# Substitutions in a minibinder against an Anopheles sinensis protein

A phenylalanine in a loop of the target, the AGAP011020-PA-like protein of Anopheles sinensis, lay among side chains from both helices of a 64-residue minibinder. Nearby, the binder's single strand paired with a target strand. All structures and binding effects here were computed rather than measured, and may be mistaken.

Target sequence: MVSKLELQHNDNFLNTTVTTMIDGEKTFNNSYVIEMISVRDLKEIRCFVTYSVLALNGNIQNKLFSRSFDLCQFFRRPNMDRLMKLFYDYLMATSTMPSVCPVPKGFRAQLNVVLTKIPIPGFFPESDFLVDVNLYTGLRQVPMLESRWIGRIQKIN

Starting binder: MKLEDGGKLSVEEAKAALKELIAAARRGELSEEERSQIFEEIFDRWDPEEDPESLYMRGSEEDN

Predicted complex (target, then binder):
């Protein structure tokens, strides 16, 4: 099975660097370090999240969940969305994240994503998944960051 | 499909509901909005204190 991250940023808002952490052993390639540096003050950020399960071969996609929310409002009141707060708490514990808007020009966010340590509720299916996490700004919903995460959820015995 | 009105769901009940949601989605029986609402209801009613199971995204941390 292959874990994959596709990420594309808008140079007008962000510079991003993605580093895949590869251990020379067979326990590698599912860790990512994502560095994001704001190029300007980011006053409005809307986050759009989707979660899909894939068929065994990855050709059929069934979107199960989508959510659009004001990330800046979420920073002020993370409890407003229990599911997003679950993942936000993981990122806050392992990463350098903004916690308030506006995010000042030059702010350096570093996301340390270890796929095997992300808290996954036990009712999620043990299947291949596709998750989109996209950030937009402004009234025109201009893209700032588009990311697609592809992998497999497995039970830990 | 719709969840029964009630209290919290055990992990087994949440798994069964999600399995049914996926099956209905594959049959084309639910709109994307309907699927999202059902998913959110499952998550909202899931009782994390009664969920001893842990799941992780596949990383080759060990050979299985």
């Amino acid at each position: 099975m292959v874990s994959k991250l596709e990420l594309q940023h808008n140079d007008n808002f962000l510079n991003t660097t993605v580093t895949t952490m590869i251990d020379g052993e067979k326990t590698f390639n599912n860790s990512y370090v994502i560095e994001m540096i704001s190029v300007r003050d980011l006053k409005e950020i809307r986050c759009f999240v989707t979660y899909s399960v894939l068929a065994l071969n990855g050709n059929i996609q069934n979107k199960l969940f989508s959510r659009s929310f004001d990330l800046c409002q979420f920073f002020r009141r993370p409890n407003m969305d229990r599911l997003m707060k679950l993942f936000y708490d993981y990122l806050m514990a392992t990463s350098t994240m903004p916690s308030v808007c506006p995010v000042p020009k030059g702010f350096r966010a570093q996301l340390n994503v270890v796929l095997t340590k992300i808290p996954i509720p036990g009712f999620f299916p043990e299947s291949d998944f596709l998750v989109d996490v996209n950030l937009y700004t402004g009234l025109r919903q201009v893209p700032m960051l588009e990311s697609r995460w592809i992998g497999r959820i497995q039970k830990i015995n | 499909m719709k969840l029964e009105d009630g209290g919290k769901l055990s992990v087994e009940e949440a798994k069964a509901a999600l399995k049914e949601l996926i099956a209905a989605a594959r049959r084309g029986e639910l709109s994307e909005e309907e699927r999202s609402q059902i998913f959110e209801e499952i998550f909202d009613r899931w009782d994390p204190e009664e969920d001893p199971e842990s799941l992780y995204m596949r990383g080759s941390e060990e050979d299985n």

That phenylalanine was target Phe123. Every substitution was made in the binder, and each design was compared with the parent sequence, the best found up to that point. Substitutions were carried forward only where stated.

## Design 1: Phe39→Tyr and Asp63→Ile

Phe39, in the second helix, rested against target Tyr51, Leu64, Phe65 and Phe124, while loop residue Asp63 grazed target Lys26. The prediction for the pair was that binding was down. No reliable pose emerged. A hydroxyl may suit that hydrophobic patch poorly, although neither substitution was tested alone.

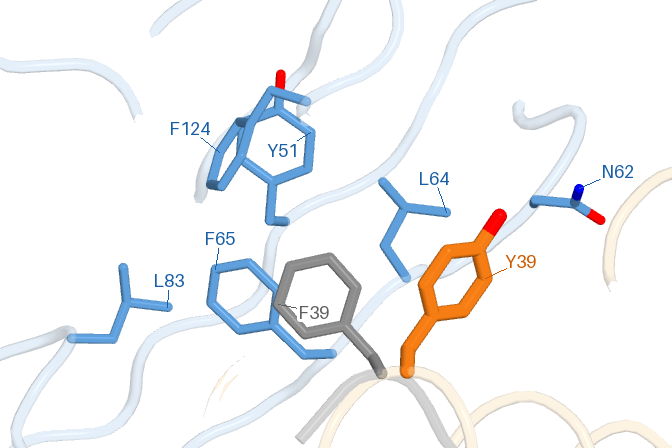
Phe39→Tyr near target Tyr51, Leu64, Phe65 and Phe124, with the old side chain gray, the new one orange and target residues blue. In every panel, a dashed line is a polar contact in that particular model; the discussion ignores those that don't recur across predictions.

## Design 2: Ile22→Val

Ile22, in the first helix, touched target Val53, Leu64 and Pro125. Valine was predicted to leave the binder holding about as tightly. It kept only the Leu64 contact, suggesting that the others contributed little.

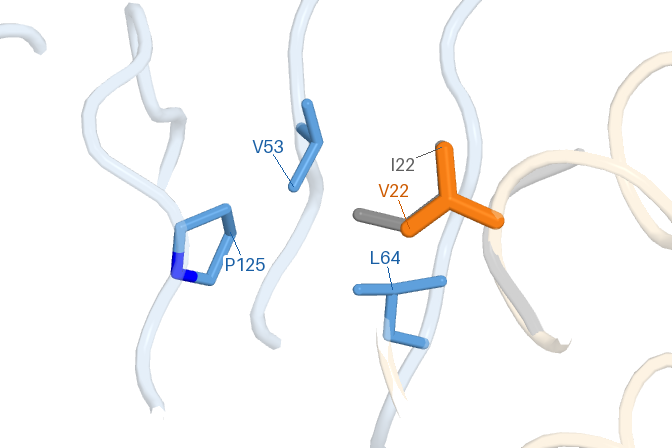
Ile22→Val beside target Val53, Leu64 and Pro125.

## Design 3: Ile22→Trp

The same isoleucine, against target Val53, Leu64 and Pro125, became tryptophan. Versus the parent sequence, this was modelled as an equally good binder. The ring kept those partners and added target Asn62, so the position seemed tolerant of different hydrophobic sizes.

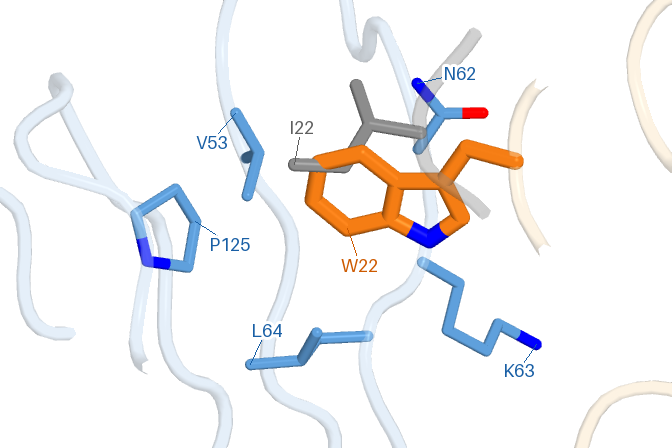
Ile22→Trp beside target Val53, Asn62, Leu64 and Pro125.

## Design 4: Phe39→Asn, Asp51→Ser, Arg58→Trp and Glu62→Gln

Phe39 occupied the hydrophobic patch, loop residue Asp51 hydrogen-bonded to the backbone of target Gly122, and strand residue Arg58 paired with target Arg152. Glu62 had no steady partner. Predicted binding after these substitutions was reduced. The binder could not be placed confidently; polar asparagine in the patch was one plausible cause.

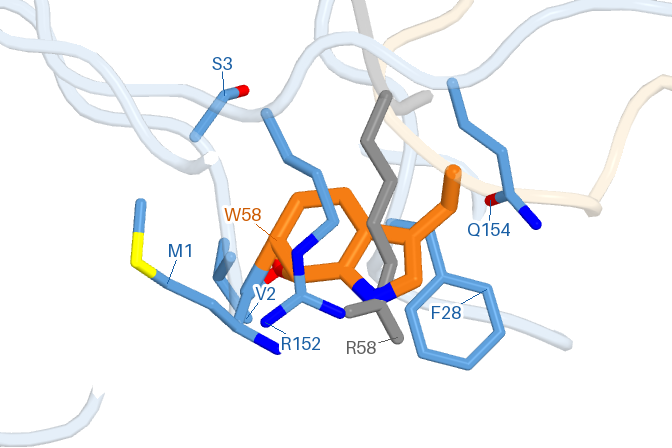
Arg58→Trp near target Phe28, Arg152 and Gln154.

## Design 5: Asp44→Glu and Arg58→Met

Asp44, in the second helix, brushed target Arg82, and Arg58 lay against target Gln154 and near the like charge of Arg152. In the model, binding stayed about level. Glu44 remained peripheral, while Met58 met target Ile120 in a shifted pose. New first-helix contacts may have offset losses along the second helix.

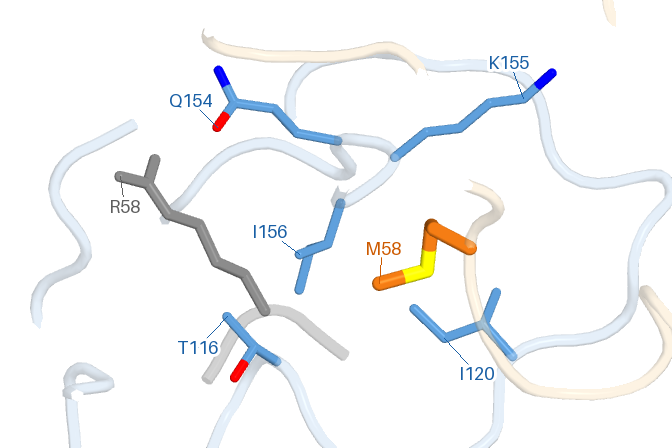
Arg58→Met near target Ile120 and Gln154, with the old binder laid onto the new pose.

## Design 6: Glu61→Ala

Glu61, in the binder's tail, had no lasting target contact. The computed call for alanine was that binding was flat. Ala61 only skimmed target Met1 and Val2, consistent with a peripheral position.

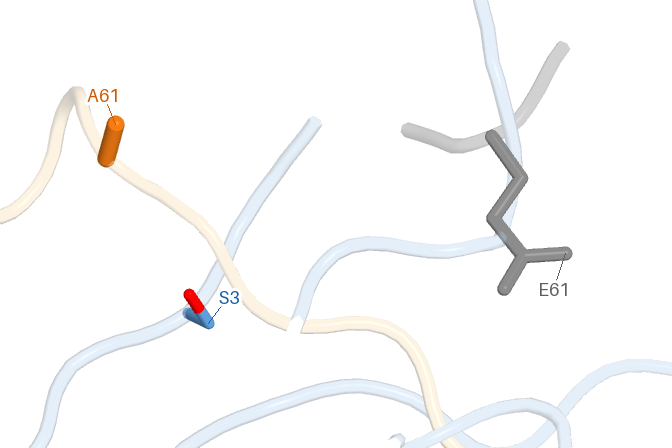
Glu61→Ala near target Ser3, with the old binder laid onto the new pose.

## Design 7: Leu18→Thr

Leu18, in the first helix, leaned on target Phe123, Phe124 and Pro125. Threonine was predicted to make the binder hold more tightly, and was carried forward. It touched only Pro125, while binder Phe39 gained contact with target Phe123. The smaller residue may have let those rings settle together, though the contacts did not clearly explain the gain.

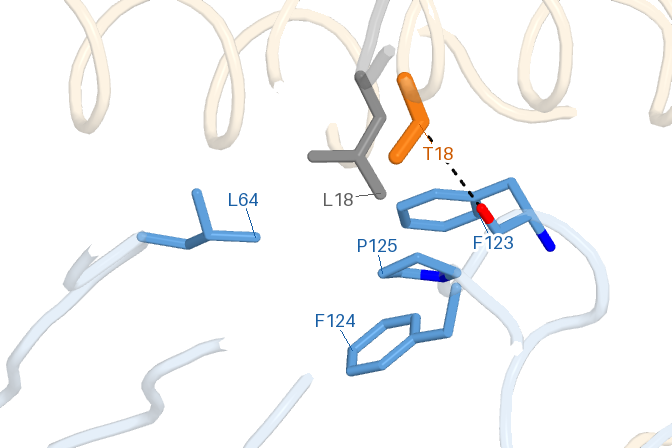
Leu18→Thr beside target Phe123, Phe124 and Pro125.

## Design 8: Val11→Leu and Glu61→Gln

Val11, in the first helix, touched target Gly122, and Glu61 now grazed target Met1, Lys4 and Thr27. Versus the parent sequence, this was the stronger predicted binder, and both substitutions were kept. Leu11 reached target Phe123 as well, while Gln61 only brushed Met1. Extra hydrophobic cover for the ring was a plausible reason, but was not isolated.

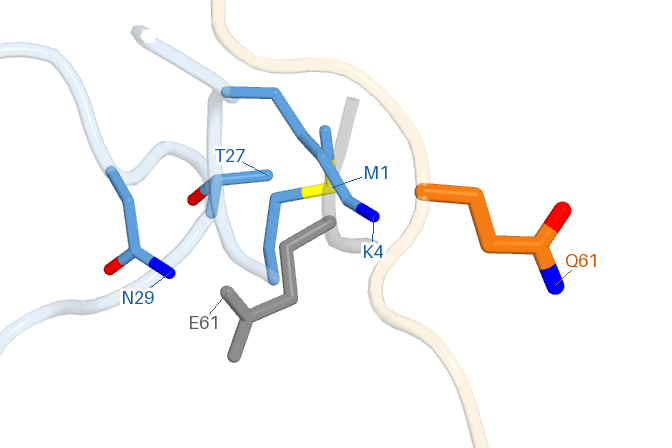
Glu61→Gln near target Met1, Lys4 and Thr27.

## Design 9: Ile22→Val and Met57→Leu

Ile22 touched target Leu64 and Pro125, and strand residue Met57 nestled among target Leu115, Ile118, Ile120 and Phe129, its backbone bonded to Thr116. Modelled binding afterward was reduced. Val22 kept its partners; Leu57 gained target Ile153 but lost Ile118 and the backbone bond. Since valine had been neutral earlier, suspicion fell on leucine's branched shape.

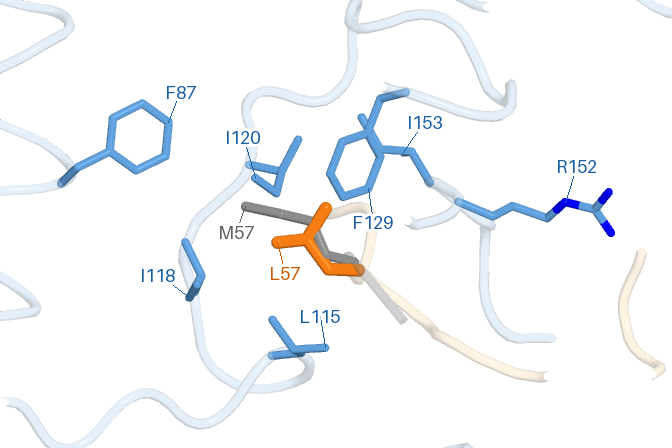
Met57→Leu among target Leu115, Ile118, Ile120, Phe129 and Ile153.

## Design 10: Phe39→Tyr, Glu40→Arg, Pro48→Ser and Leu55→Ile

Phe39 filled its patch, neighbouring Glu40 formed a salt bridge with target Arg67, and loop residue Pro48 had no steady partner. Leu55, in the strand, contacted target residues including Ile120, Phe124 and Ile153. Predicted binding went down sharply, and no dependable pose remained. Repulsion from Arg67, a buried hydroxyl or altered strand packing could each have contributed.

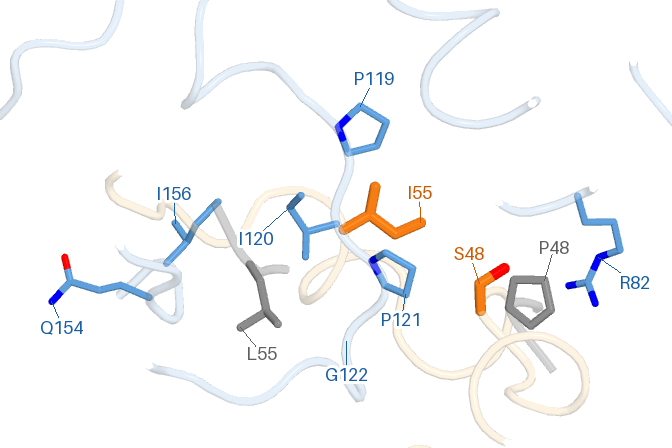
Leu55→Ile and Pro48→Ser with target Arg82, Ile120 and Gly122, the variant laid onto the earlier pose.

## Design 11: Phe39→Ala and Glu62→Leu

Phe39 touched target Tyr51, Leu64, Phe65, Phe123 and Phe124, whereas Glu62 in the tail hardly reached target Met1. The computed call was that binding was far down. Ala39 merely grazed Leu64 and Phe65, and Leu62 found no stable partner. Emptying the aromatic patch was the likelier cause.

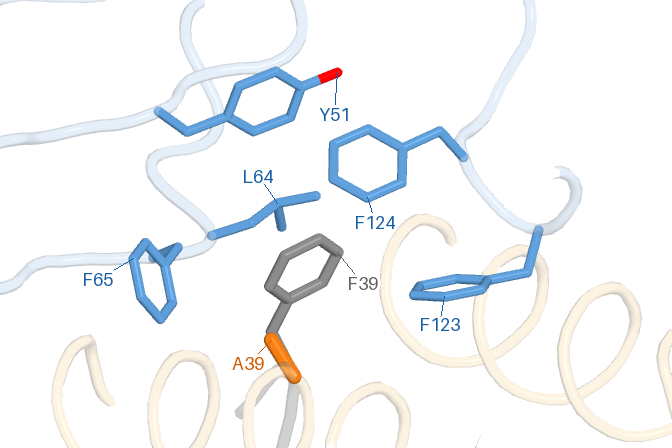
Phe39→Ala among target Tyr51, Leu64, Phe65, Phe123 and Phe124.

## Design 12: Trp46→Phe

Trp46, in the loop after the second helix, lay on target Pro121 and Phe123. Phenylalanine was expected to leave binding about as tight. It retained only Phe123, for which a smaller ring apparently sufficed.

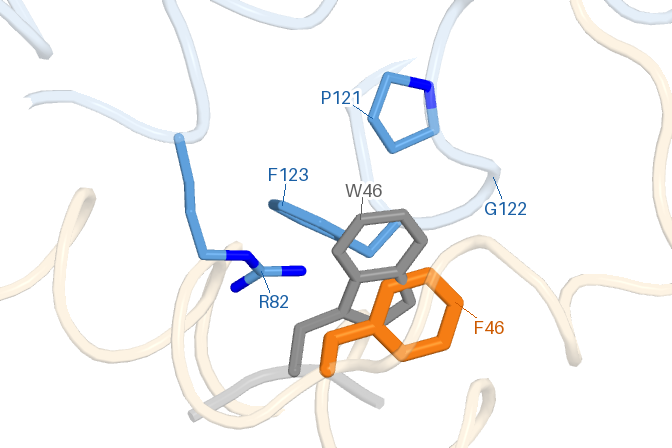
Trp46→Phe beside target Pro121 and Phe123.

## Design 13: Ser36→Thr and Glu40→Val

In the second helix, Ser36 hydrogen-bonded to the backbone of target Ser66, and Glu40 touched target Phe65 and bridged to Arg67. Against the parent sequence, this was modelled as the stronger binder, and both substitutions were adopted. Thr36 preserved the hydrogen bond, and both new side chains met Phe65. Nonpolar packing there may have outweighed the lost salt bridge.

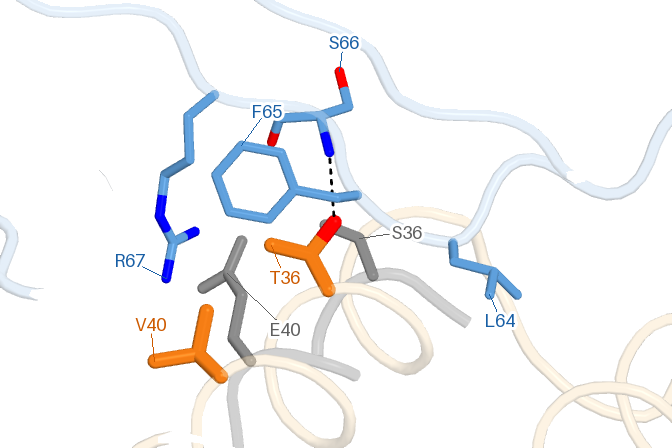
Ser36→Thr and Glu40→Val along target Phe65, Ser66 and Arg67.

## Design 14: Met57→Arg and Arg58→Leu

Met57 sat among target Leu115, Ile120 and Phe129, while Arg58 touched target Phe28 and hydrogen-bonded to Arg152 and Gln154. Computed binding after the pair was reduced. The pose moved, leaving Arg57 against target Thr116 and Leu58 scarcely engaged. The hydrophobic pocket may have rejected the charge, though losing Arg58 could also have mattered.

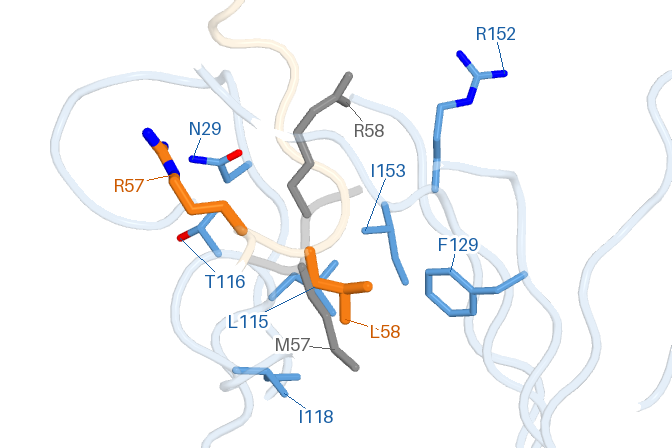
Met57→Arg and Arg58→Leu near target Leu115, Thr116 and Arg152, with the old binder laid onto the new pose.

## Design 15: Met57→Arg

Met57, in the same pocket of target Leu115, Ile120 and Phe129, was now replaced alone. Predicted binding went down. Arg57 had no steady contact, the pose shifted, and binder Ser54 lost its backbone bond to target Ile156. Arginine alone was enough for a loss, probably because its charge could not be buried there.

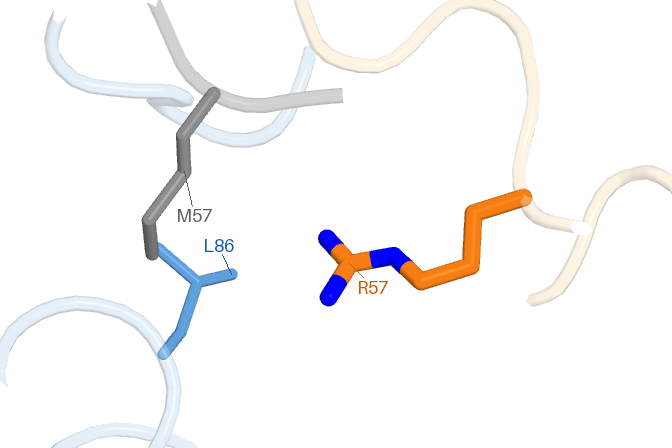
Met57→Arg with target Leu86, the old binder laid onto the new pose.

## Design 16: Arg35→Ile, Trp46→Phe, Glu53→Asn and Met57→Ala

Arg35, in the second helix, touched target Leu64 and bonded to the Lys63 backbone. Loop residue Glu53 bridged to target Lys155 but lay near the like charge of Glu126. Trp46 covered target Pro121 and Phe123, and Met57 occupied its pocket. The prediction was that binding was up, and all four were kept.

Ile35 retained Leu64, Phe46 retained Phe123, and Asn53 grazed target Ile156. Ala57 still touched the pocket and made a backbone bond to target Thr116. Closer strand pairing or relief of repulsion may have helped, but no single substitution could be credited.

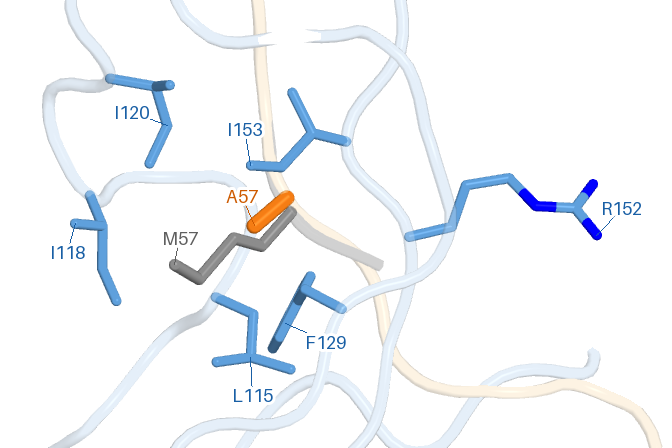
Met57→Ala among target Leu115, Ile120 and Phe129.

## Design 17: Glu50→Thr and Pro52→Asp

Neither loop residue had a persistent target contact. The pair was predicted to leave the binder holding more tightly, and was carried forward. Thr50 still had no partner, and Asp52 only brushed target Gly122. The contacts did not explain the improvement.

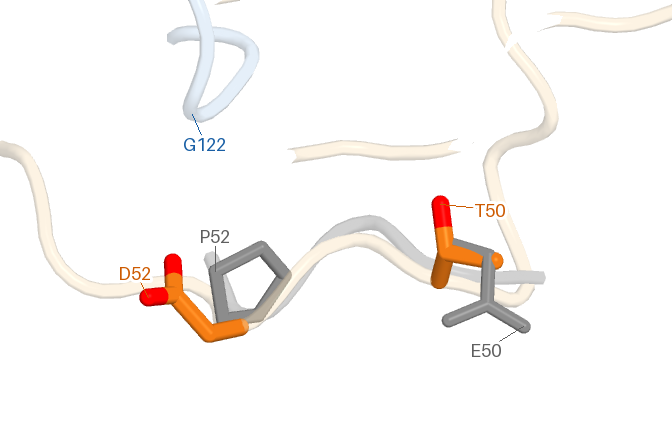
Glu50→Thr and Pro52→Asp near target Gly122.

## Design 18: Thr36→Ile, Asp51→Phe, Ser54→His and Arg58→Ser

The old residues hydrogen-bonded to the target backbone at Ser66, Gly122, Ile156 and Arg152, respectively. Versus the parent sequence, this was a far weaker predicted binder. Ile36 touched target Lys63 and Phe65 without the bond, and loop residues Phe51 and His54 lost steady contact. Ser58 kept its hydrogen bonds but not its packing. Losing several backbone anchors together was a likely cause.

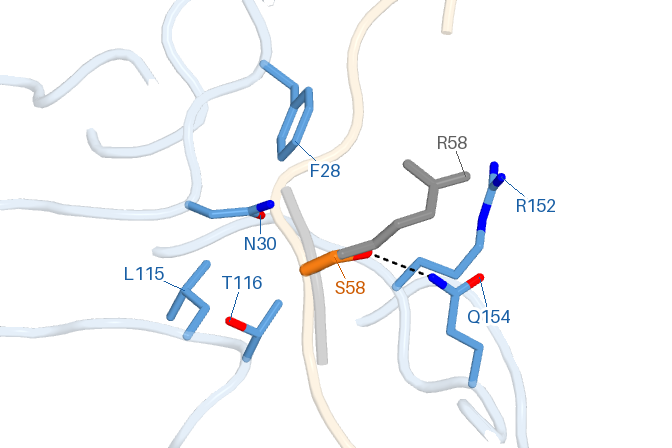
Arg58→Ser near target Phe28, Arg152 and Gln154.

## Design 19: Gln61→Arg

Gln61, in the tail, rested on target Val2. Modelled binding after the substitution was essentially unchanged. Arg61 lay on target Phe28 instead, apparently trading one peripheral contact for another.

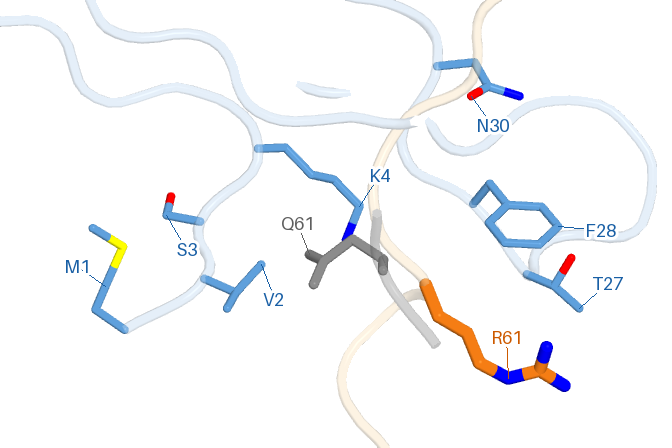
Gln61→Arg near target Val2 and Phe28.

## The final sequence and the target's preferences

Design 17 was the best overall, and was predicted to bind far better than the starting binder. It carried Val11→Leu, Leu18→Thr, Arg35→Ile, Ser36→Thr, Glu40→Val, Trp46→Phe, Glu50→Thr, Pro52→Asp, Glu53→Asn, Met57→Ala and Glu61→Gln.

Final binder: MKLEDGGKLSLEEAKAATKELIAAARRGELSEEEITQIFVEIFDRFDPETDDNSLYARGSQEDN

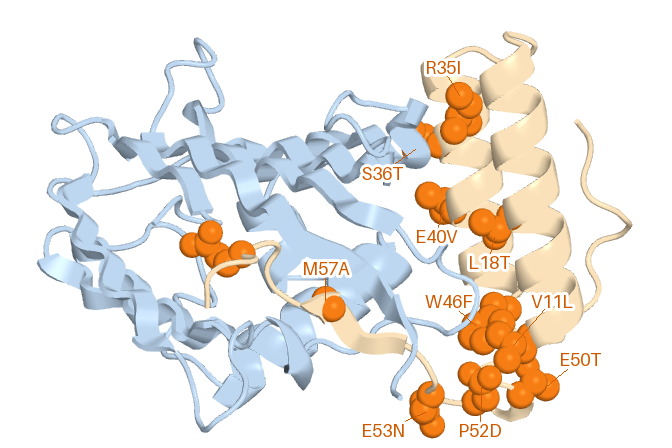
The final complex, with the target pale blue, the binder pale orange and side chains that differ from the start as orange spheres.

The predictions favored a hydrophobic collar around target Phe123, formed by binder Leu11, Ala14, Phe39, Ile42, Phe43 and Phe46, with threonine preferred over leucine nearby at position 18. Along target Leu64 to Arg67, they favored the branched side chains of binder Ile35, Thr36 and Val40, with threonine also supplying a hydrogen bond. In the best design, binder Asp51, Ser54, Tyr56, Ala57 and Arg58 all bonded to the target backbone, while Leu55 provided broad packing.

The predictions argued against arginine at binder position 57, and less certainly leucine, where methionine and alanine both fitted. They also disfavored removing several backbone anchors at once, and every design that replaced Phe39, although it was never replaced alone. Binder positions 22, 46 and 61 left more room for choice, tolerating different hydrophobic sizes, either aromatic ring tried, and varied side chains, respectively.